# Fitting a nanobody to an archaeal RNA polymerase

How does a binder grip a surface that mixes aromatic rings, aliphatic side chains and exposed charges? Nonpolar groups favor being covered, while charged groups give up water reluctantly unless offered a partner. This is the problem posed by a site on the DNA-directed RNA polymerase of Candidatus Altarchaeota.

Target sequence, possibly a single domain: MTIKFVEKKKGSIEVEFDDKVLPNLMRTDLIKHDVDSYCYDPHPLLPGYRLHVDAKDTMKEIKDSVNRVEKDWKDFGKAVTKTAATKTAATKTAATKKKPASKK

Starting nanobody: QVQLQESGGGLVQPGGSLRLSCAASGSISSLIAVGWYRQPPGKQREWVATIFRGGHIPYADSVKGRFAISRDNAKNTVYLQMNDLKPEDTAVYYCNAQYRLSESWGQGTQVTVSS

Structure prediction before any mutation:
Amino acid sequence: MTIKFVEKKKGSIEVEFDDKVLPNLMRTDLIKHDVDSYCYDPHPLLPGYRLHVDAKDTMKEIKDSVNRVEKDWKDFGKAVTKTAATKTAATKTAATKKKPASKK
Amino acid sequence: QVQLQESGGGLVQPGGSLRLSCAASGSISSLIAVGWYRQPPGKQREWVATIFRGGHIPYADSVKGRFAISRDNAKNTVYLQMNDLKPEDTAVYYCNAQYRLSESWGQGTQVTVSS
Repeated sequence: MTIKFVEKKKGSIEVEFDDKVLPNLMRTDLIKHDVDSYCYDPHPLLPGYRLHVDAKDTMKEIKDSVNRVEKDWKDFGKAVTKTAATKTAATKTAATKKKPASKK
Repeated sequence: QVQLQESGGGLVQPGGSLRLSCAASGSISSLIAVGWYRQPPGKQREWVATIFRGGHIPYADSVKGRFAISRDNAKNTVYLQMNDLKPEDTAVYYCNAQYRLSESWGQGTQVTVSS
């Protein structure tokens, strides 16, 4: 992944990516946290997709967004692992729960 | 959801000028971005210029120095002044606006640059 800082001004920043997944994820998270963000494709025939951010401290907002997204991703991975383990345990518990009632 | 209506398109000779308008049904000061896009005949839609709420105004390289975007908050309208028009500027021009995670598009206005 190639990332370039194409513009940095007081109160605004533009970052160019060679991919659309990460900048759109960042845009969504920033907007949910009341930080103005927008993605656009400056040249449809060339690689380069831009994330625009308006904030009092743009680098802080980007850093905070990265940290939130990273935590959410890790939490999802933990939930997937826990669900797989719970299904295994539920299968084992169901077998144990079925007592041989009449033999005892 | 904000409704957008473009106007100002038409037929113009090379070297001529047009001003497009994008009228919004609500306050444009609450929109994160208002942009102009265009779809040339037989091609995919391409970005032209955007005015961000924070005041930054990027332009596509193909229109820099010829086109100027502006806004009038009192009239809830964004303009695209197009100067030194060329045949390759022929397209349907669309206004686009973003409010939070939602996007709205206008219906488009035809610009034809022909001798």

Nothing here has been measured; all structures and binding outcomes are computed. Numbering is sequential along each chain, with no antibody scheme applied.

Initially, the binder's Ala33, Tyr37, Phe52, Asn96 and Gln98 surround target Tyr38 on a strand. CDR3 reaches the target's helical Arg27, Thr28 and Ile31, while framework residues meet its loop at Pro42 and Pro44. Each design modifies the running best, and its changes carry forward only if predicted binding improves.

## 1. L31F

With L31F, the binder is predicted to hold the target about as tightly as the starting design. Neither leucine nor phenylalanine at this CDR1 position makes steady target contact, so the ring seems to have nothing to engage.

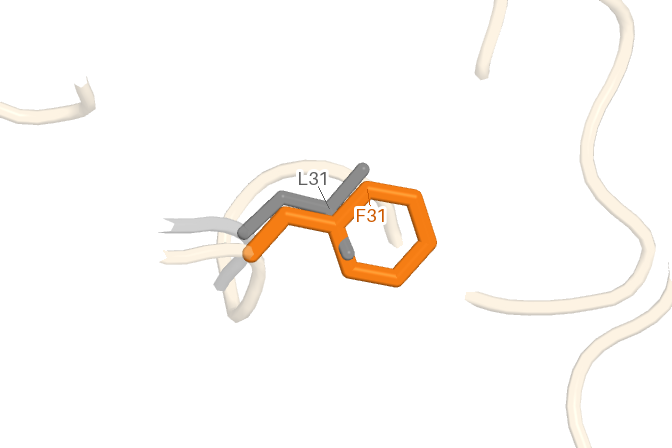
L31F is shown with the old side chain gray and the new one orange; target residues, blue in close-ups, are too distant to appear. Each close-up shows one of several predicted models, with close polar atoms joined by dashes; some don't hold up in repeat predictions, and the text doesn't count them.

## 2. L101I

The predicted effect of L101I on binding, judged against the running best, is a reduction. In CDR3, Leu101 rests against target Thr28, Ile31 and Lys32, whereas the variant cannot be placed reliably. Branching nearer the backbone may fit this helical surface poorly.

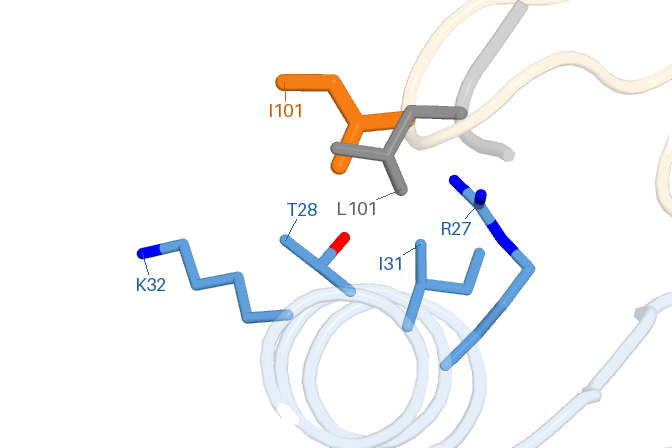
L101I is shown with target Arg27, Thr28, Ile31 and Lys32.

## 3. I32T and R100K

The I32T, R100K variant forms a looser modelled complex than the running best. Binder Ile32, in CDR1, touches target Ile31 and Asp36; Arg100, in CDR3, hydrogen-bonds to the target's Ile31 backbone and pairs with its Asp34. The variant's pose is uncertain, and neither change can be singled out.

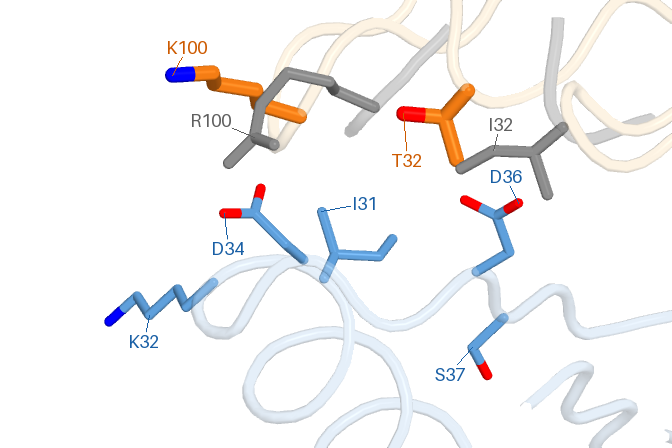
I32T and R100K appear with target Ile31, Asp34 and Asp36.

## 4. S102R

S102R is worth a look, because it improves predicted binding. Neither side chain at this CDR3 position steadily touches the target, although binder Pro58 now meets target Tyr40. Any benefit appears indirect. S102R carries forward.

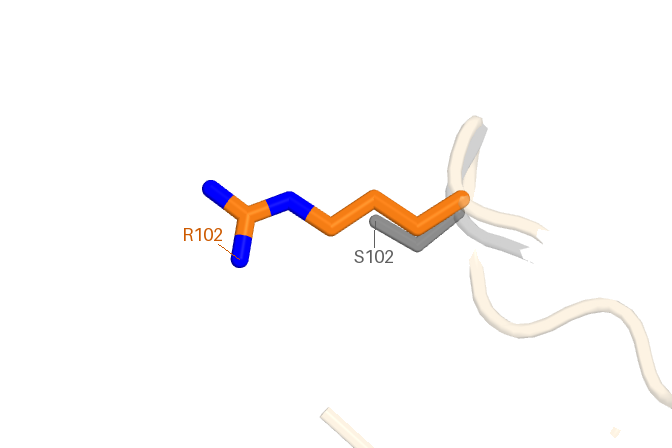
S102R is shown with no target residue near enough to draw.

## 5. N96Y

With N96Y, the binder is expected to bind much like the running best. CDR3 position 96 trades a hydrogen bond to target Tyr38 for packing against it. Binder Pro58 leaves target Tyr40, and binder Gln98 loses its bond to the target's Ser37 backbone, so gains and losses may cancel.

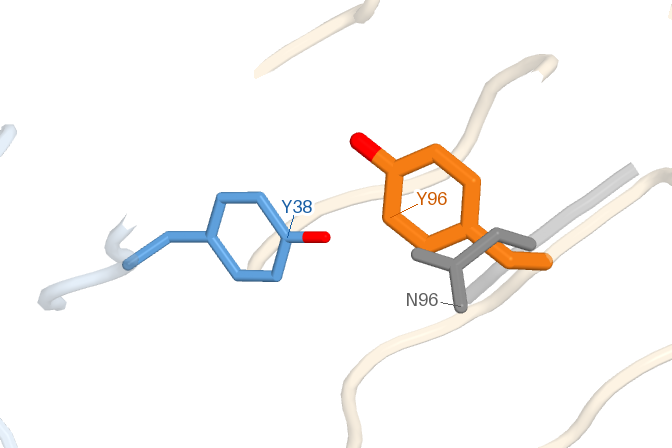
N96Y is shown beside target Tyr38.

## 6. L31F, N96Y and Q98N

The computed effect of L31F, N96Y and Q98N on binding is an improvement over the running best. In CDR3, the shorter Asn98 gives up glutamine's hydrogen bonds to target Arg27 and Ser37 but lies against target Tyr38, as does binder Tyr96. Binder Glu103 gains packing and a hydrogen bond with that tyrosine, and binder Arg100 adds a backbone hydrogen bond to target Arg27. The binder's Phe31 makes no steady contact, and its Ile32 and Pro58 lose some packing.

L31F and N96Y are each neutral alone, suggesting that Q98N or the combination helps the loop settle. All three carry forward.

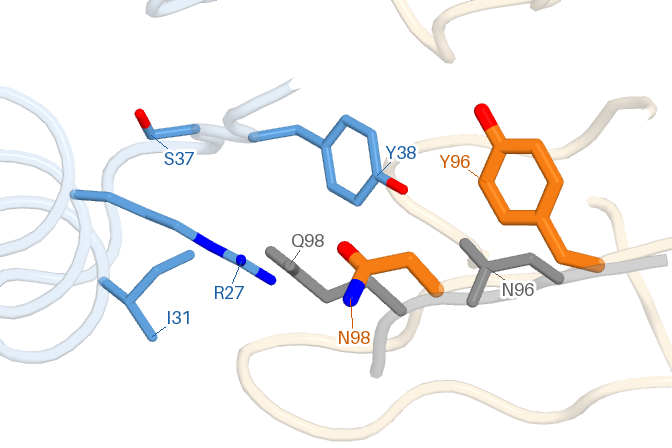
Q98N and N96Y appear with target Arg27, Ile31, Ser37 and Tyr38.

## 7. G54Y and Y96I

The complex with the G54Y, Y96I variant is predicted to be far weaker than the running best. Gly54 in CDR2 makes a backbone hydrogen bond to target Asp54, and binder Tyr96 covers target Tyr38. No dependable pose emerges; crowding at 54 or losing the ring at 96 could be responsible.

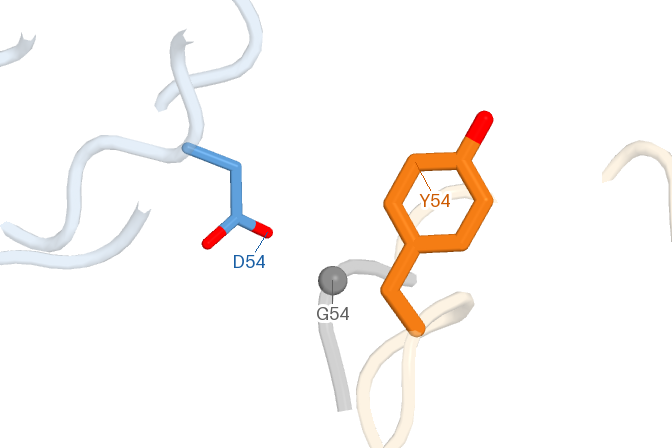
G54Y is laid onto the earlier pose beside target Asp54.

## 8. R100K and E103D

R100K with E103D deserves a look, because it strengthens modelled binding. In CDR3, Lys100 loses arginine's bond to the target's Ile31 backbone but keeps the packing there and the links to target Arg27 and Asp34. The shorter Asp103 only grazes target Arg27 and Tyr38. These reduced contacts do not explain the gain. Both changes carry forward.

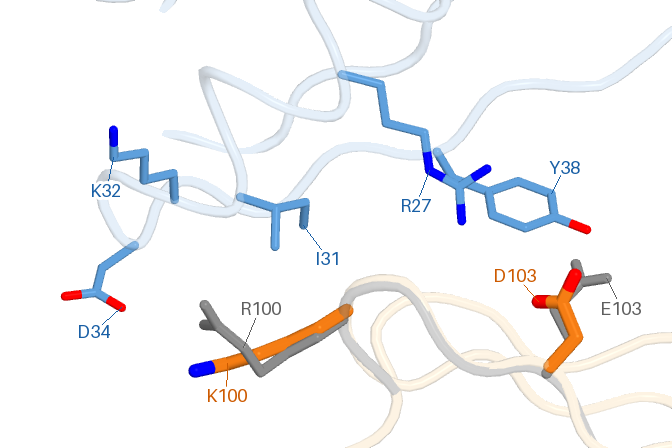
R100K and E103D appear with target Arg27, Ile31, Asp34 and Tyr38.

## 9. A33L, H56R and K100Q

With A33L, H56R and K100Q, the binder is predicted to bind far more loosely. Ala33 in CDR1 abuts target Tyr38, and His56 in CDR2 lies against target Glu7, Glu14 and His52. Larger residues may crowd these spots, and glutamine cannot form binder Lys100's salt bridge, but the new pose is unresolved.

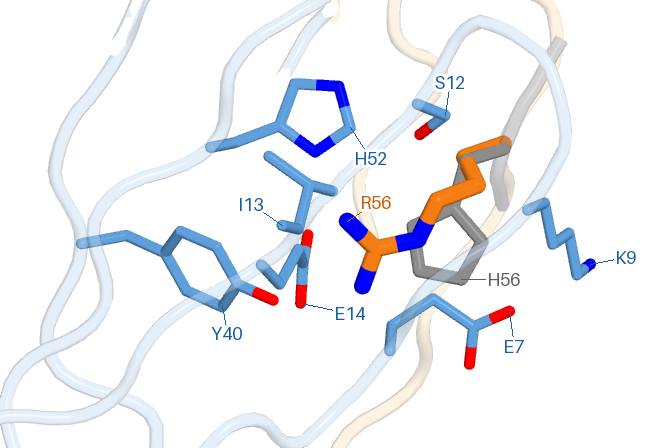
H56R is laid onto the earlier pose near target Glu7, Glu14 and His52.

## 10. F52E

The predicted effect of F52E on binding is a large reduction. Phe52 in CDR2 nestles among target Tyr38, Tyr40 and His52, while the variant finds no convincing placement. A carboxylate probably pays to shed water here without replacing the ring's packing.

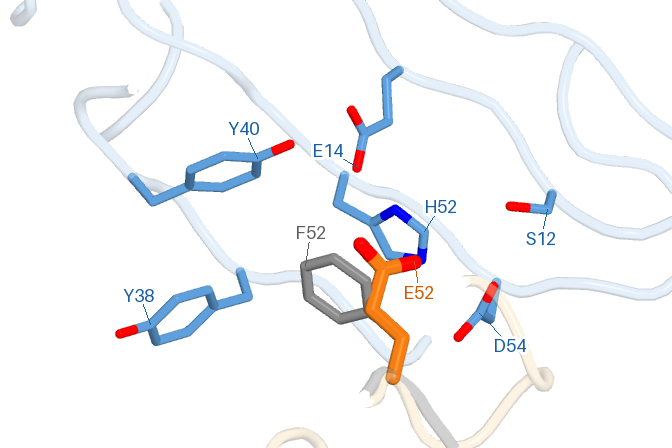
F52E is laid onto the earlier pose near target Tyr38, Tyr40 and His52.

## 11. I32N

The I32N variant's computed complex is much looser than the running best. Binder Ile32 leans on target Asp36; with asparagine, the arrangement is uncertain. The two are similar in size, so nonpolar character may matter, either for contact or for shaping CDR1.

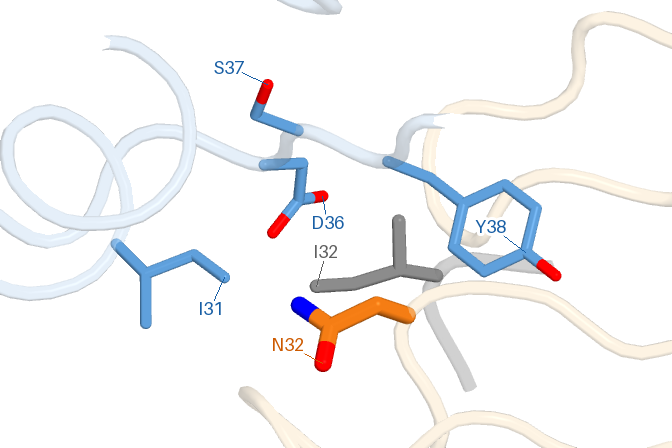
I32N is shown with target Ile31, Asp36, Ser37 and Tyr38.

## 12. F52N

F52N merits attention, because it sharply impairs predicted binding. Binder Asn52 still touches target Tyr38 and hydrogen-bonds to target Asp54, but loses the target's Tyr40 and His52. Binder Gly54 and His56 also lose contacts, while its Ile32, Trp47 and Thr50 gain some. As with glutamate, a polar group seems a poor substitute for the ring.

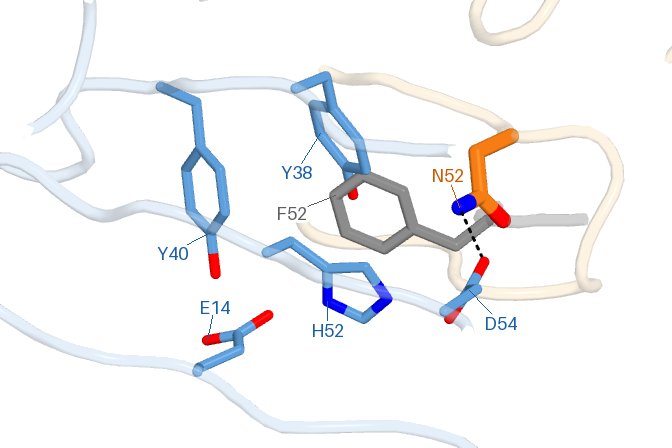
F52N is shown with target Tyr38, Tyr40, His52 and Asp54.

## 13. Y96N and L101W

With Y96N and L101W, the binder is expected to hold the target far more loosely. Binder Asn96 has no steady contact in place of tyrosine's packing on target Tyr38. Binder Trp101 meets target Lys32 instead of Thr28 and Ile31, perhaps being too bulky for leucine's spot. Either loss could contribute.

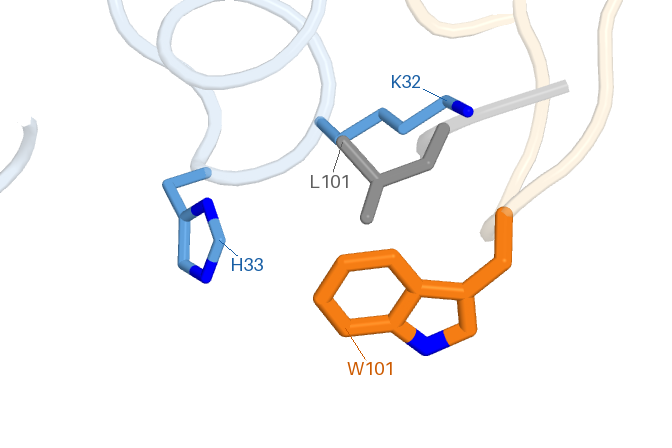
L101W appears with target Lys32 and His33, the old binder laid onto the new pose.

## 14. A33I and K100G

The modelled effect of A33I and K100G on binding is a steep reduction. Isoleucine may not fit where binder Ala33 meets target Tyr38, and glycine removes the side chain that reaches target Ile31 and Asp34. Without a trustworthy pose, both explanations remain open.

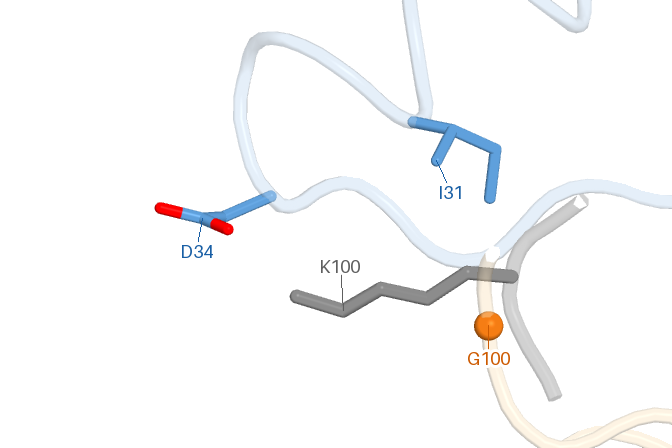
K100G is laid onto the earlier pose beside target Ile31 and Asp34.

## 15. Y96V and K100D

The complex with the Y96V, K100D variant is predicted to be far weaker than the running best. Valine removes the ring beside target Tyr38, and aspartate puts negative charge where lysine pairs with target Asp34. Lost packing and repulsion are both plausible, though the variant's geometry is uncertain.

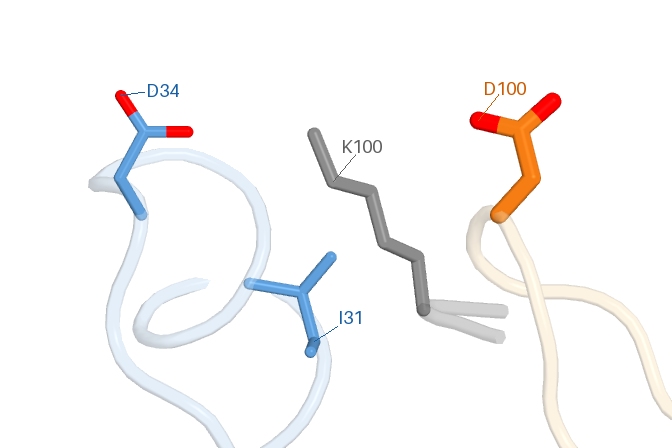
K100D is laid onto the earlier pose beside target Ile31 and Asp34.

## 16. Y96R

Y96R is worth examining, because it greatly weakens computed binding. Binder Arg96 hydrogen-bonds to target Tyr38 instead of packing against it. Binder Asp103 gains a salt bridge to target Arg27, while framework Glu46 leaves target Pro44. Since asparagine and tyrosine fare alike in design 5, arginine's charge or length may be the difficulty.

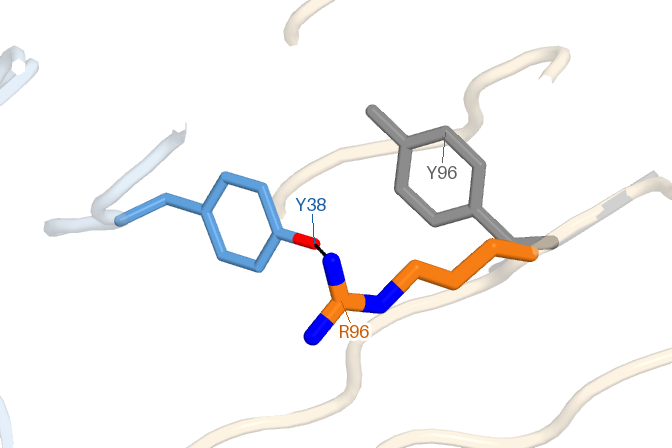
Y96R is shown beside target Tyr38.

## 17. G54K, P58Y and K100Q

With G54K, P58Y and K100Q, the binder is predicted to bind much more loosely. CDR2 gains bulk where Gly54 bonds to target Asp54 and Pro58 brushes target Glu14 and Tyr40, while CDR3 loses the charge facing target Asp34. The pose is unreliable, and the effects cannot be separated.

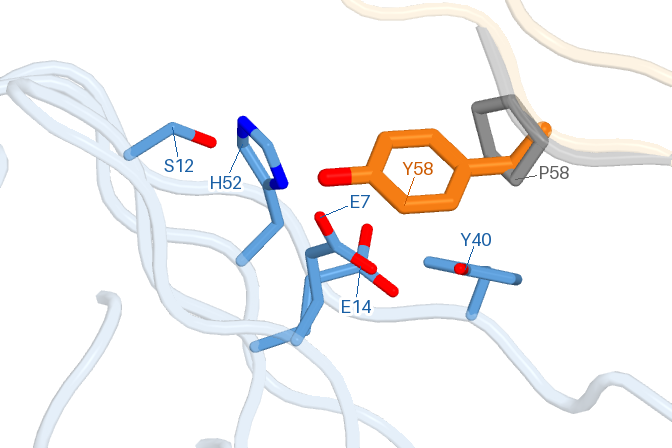
P58Y is laid onto the earlier pose near target Glu14, Tyr40 and His52.

## 18. I32L and R53K

The expected effect of I32L and R53K on binding, against the running best, is a reduction. Binder Leu32 reaches beyond target Asp36 to Ser37, Tyr38 and Asp54, and Lys53 in CDR2 preserves arginine's salt bridge to that Asp36. However, binder Lys100 loses its bridge to target Asp34, and binder Leu101 leaves target Thr28. The local gains may come at CDR3's expense.

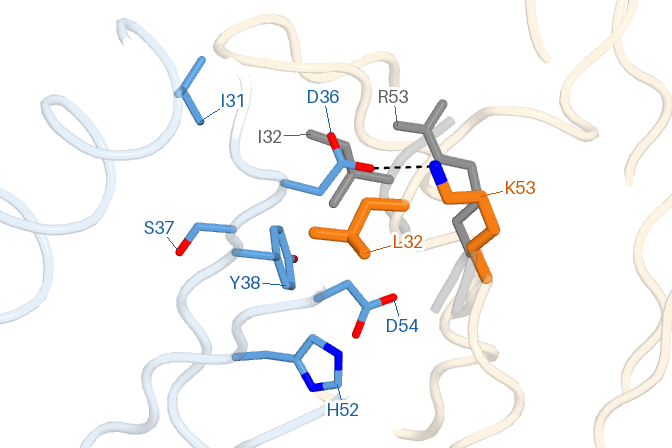
I32L and R53K appear with target Asp36, Ser37, Tyr38 and Asp54.

## 19. R53N and H56N

The R53N, H56N variant forms a far looser modelled complex than the running best. Asparagine cannot reproduce binder Arg53's salt bridge to target Asp36, and may cover target Glu7, Glu14 and His52 less well than histidine. No reliable pose emerges, and neither change is tested alone.

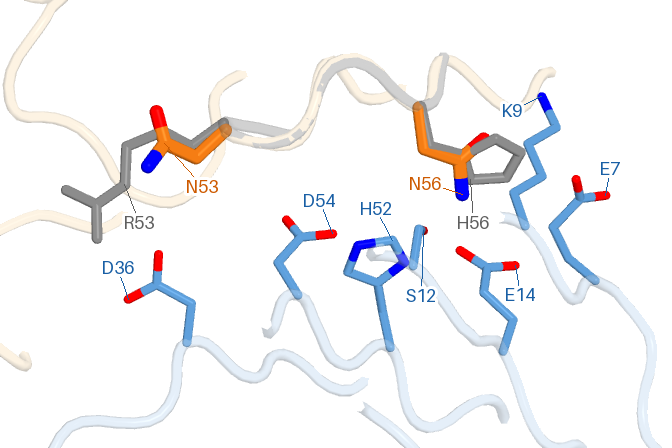
R53N and H56N are laid onto the earlier pose near target Glu7, Glu14, Asp36 and His52.

## What this target wants

The overall best is design 8, carrying L31F, N96Y, Q98N, R100K, S102R and E103D. It is predicted to bind far better than the start, and its interface is modelled with confidence.

Final sequence: QVQLQESGGGLVQPGGSLRLSCAASGSISSFIAVGWYRQPPGKQREWVATIFRGGHIPYADSVKGRFAISRDNAKNTVYLQMNDLKPEDTAVYYCYANYKLRDSWGQGTQVTVSS

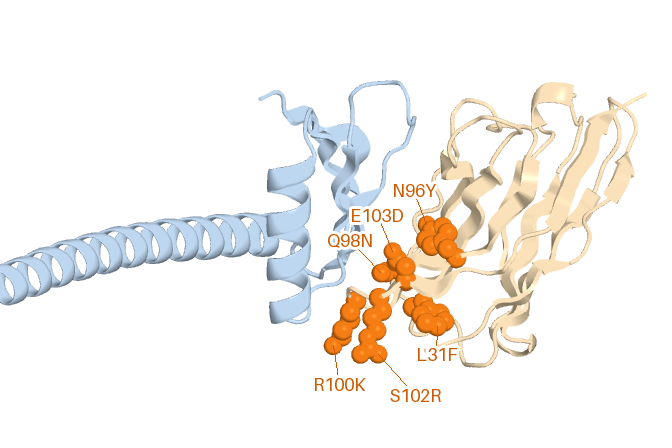
The final complex shows the target in pale blue and the binder in pale orange, with side chains that differ from the start as orange spheres.

The predictions favor surrounding target Tyr38 with uncharged binder side chains: aromatic Phe52 and Tyr96, small Ala33, and Asn98. Single changes most directly support a ring at binder position 52, nonpolar isoleucine at 32, and leucine at 101 against the helix. Framework Trp47 extends the packing to target Tyr40 and Pro42.

Around this center, the favored binder offers positive charges at 53 and 100 to target Asp36 and Asp34, and keeps its own Gly54 and His56. That evidence, like the case for Ala33 and Asn98, comes only from combined changes. Binder Arg102 is favored despite having no steady contact.

The predictions discourage polar replacements at binder positions 32 and 52, arginine at 96 and isoleucine at 101. More tentatively, they argue against added bulk at 33 or 54 and against losing the positive charge at 53 or 100.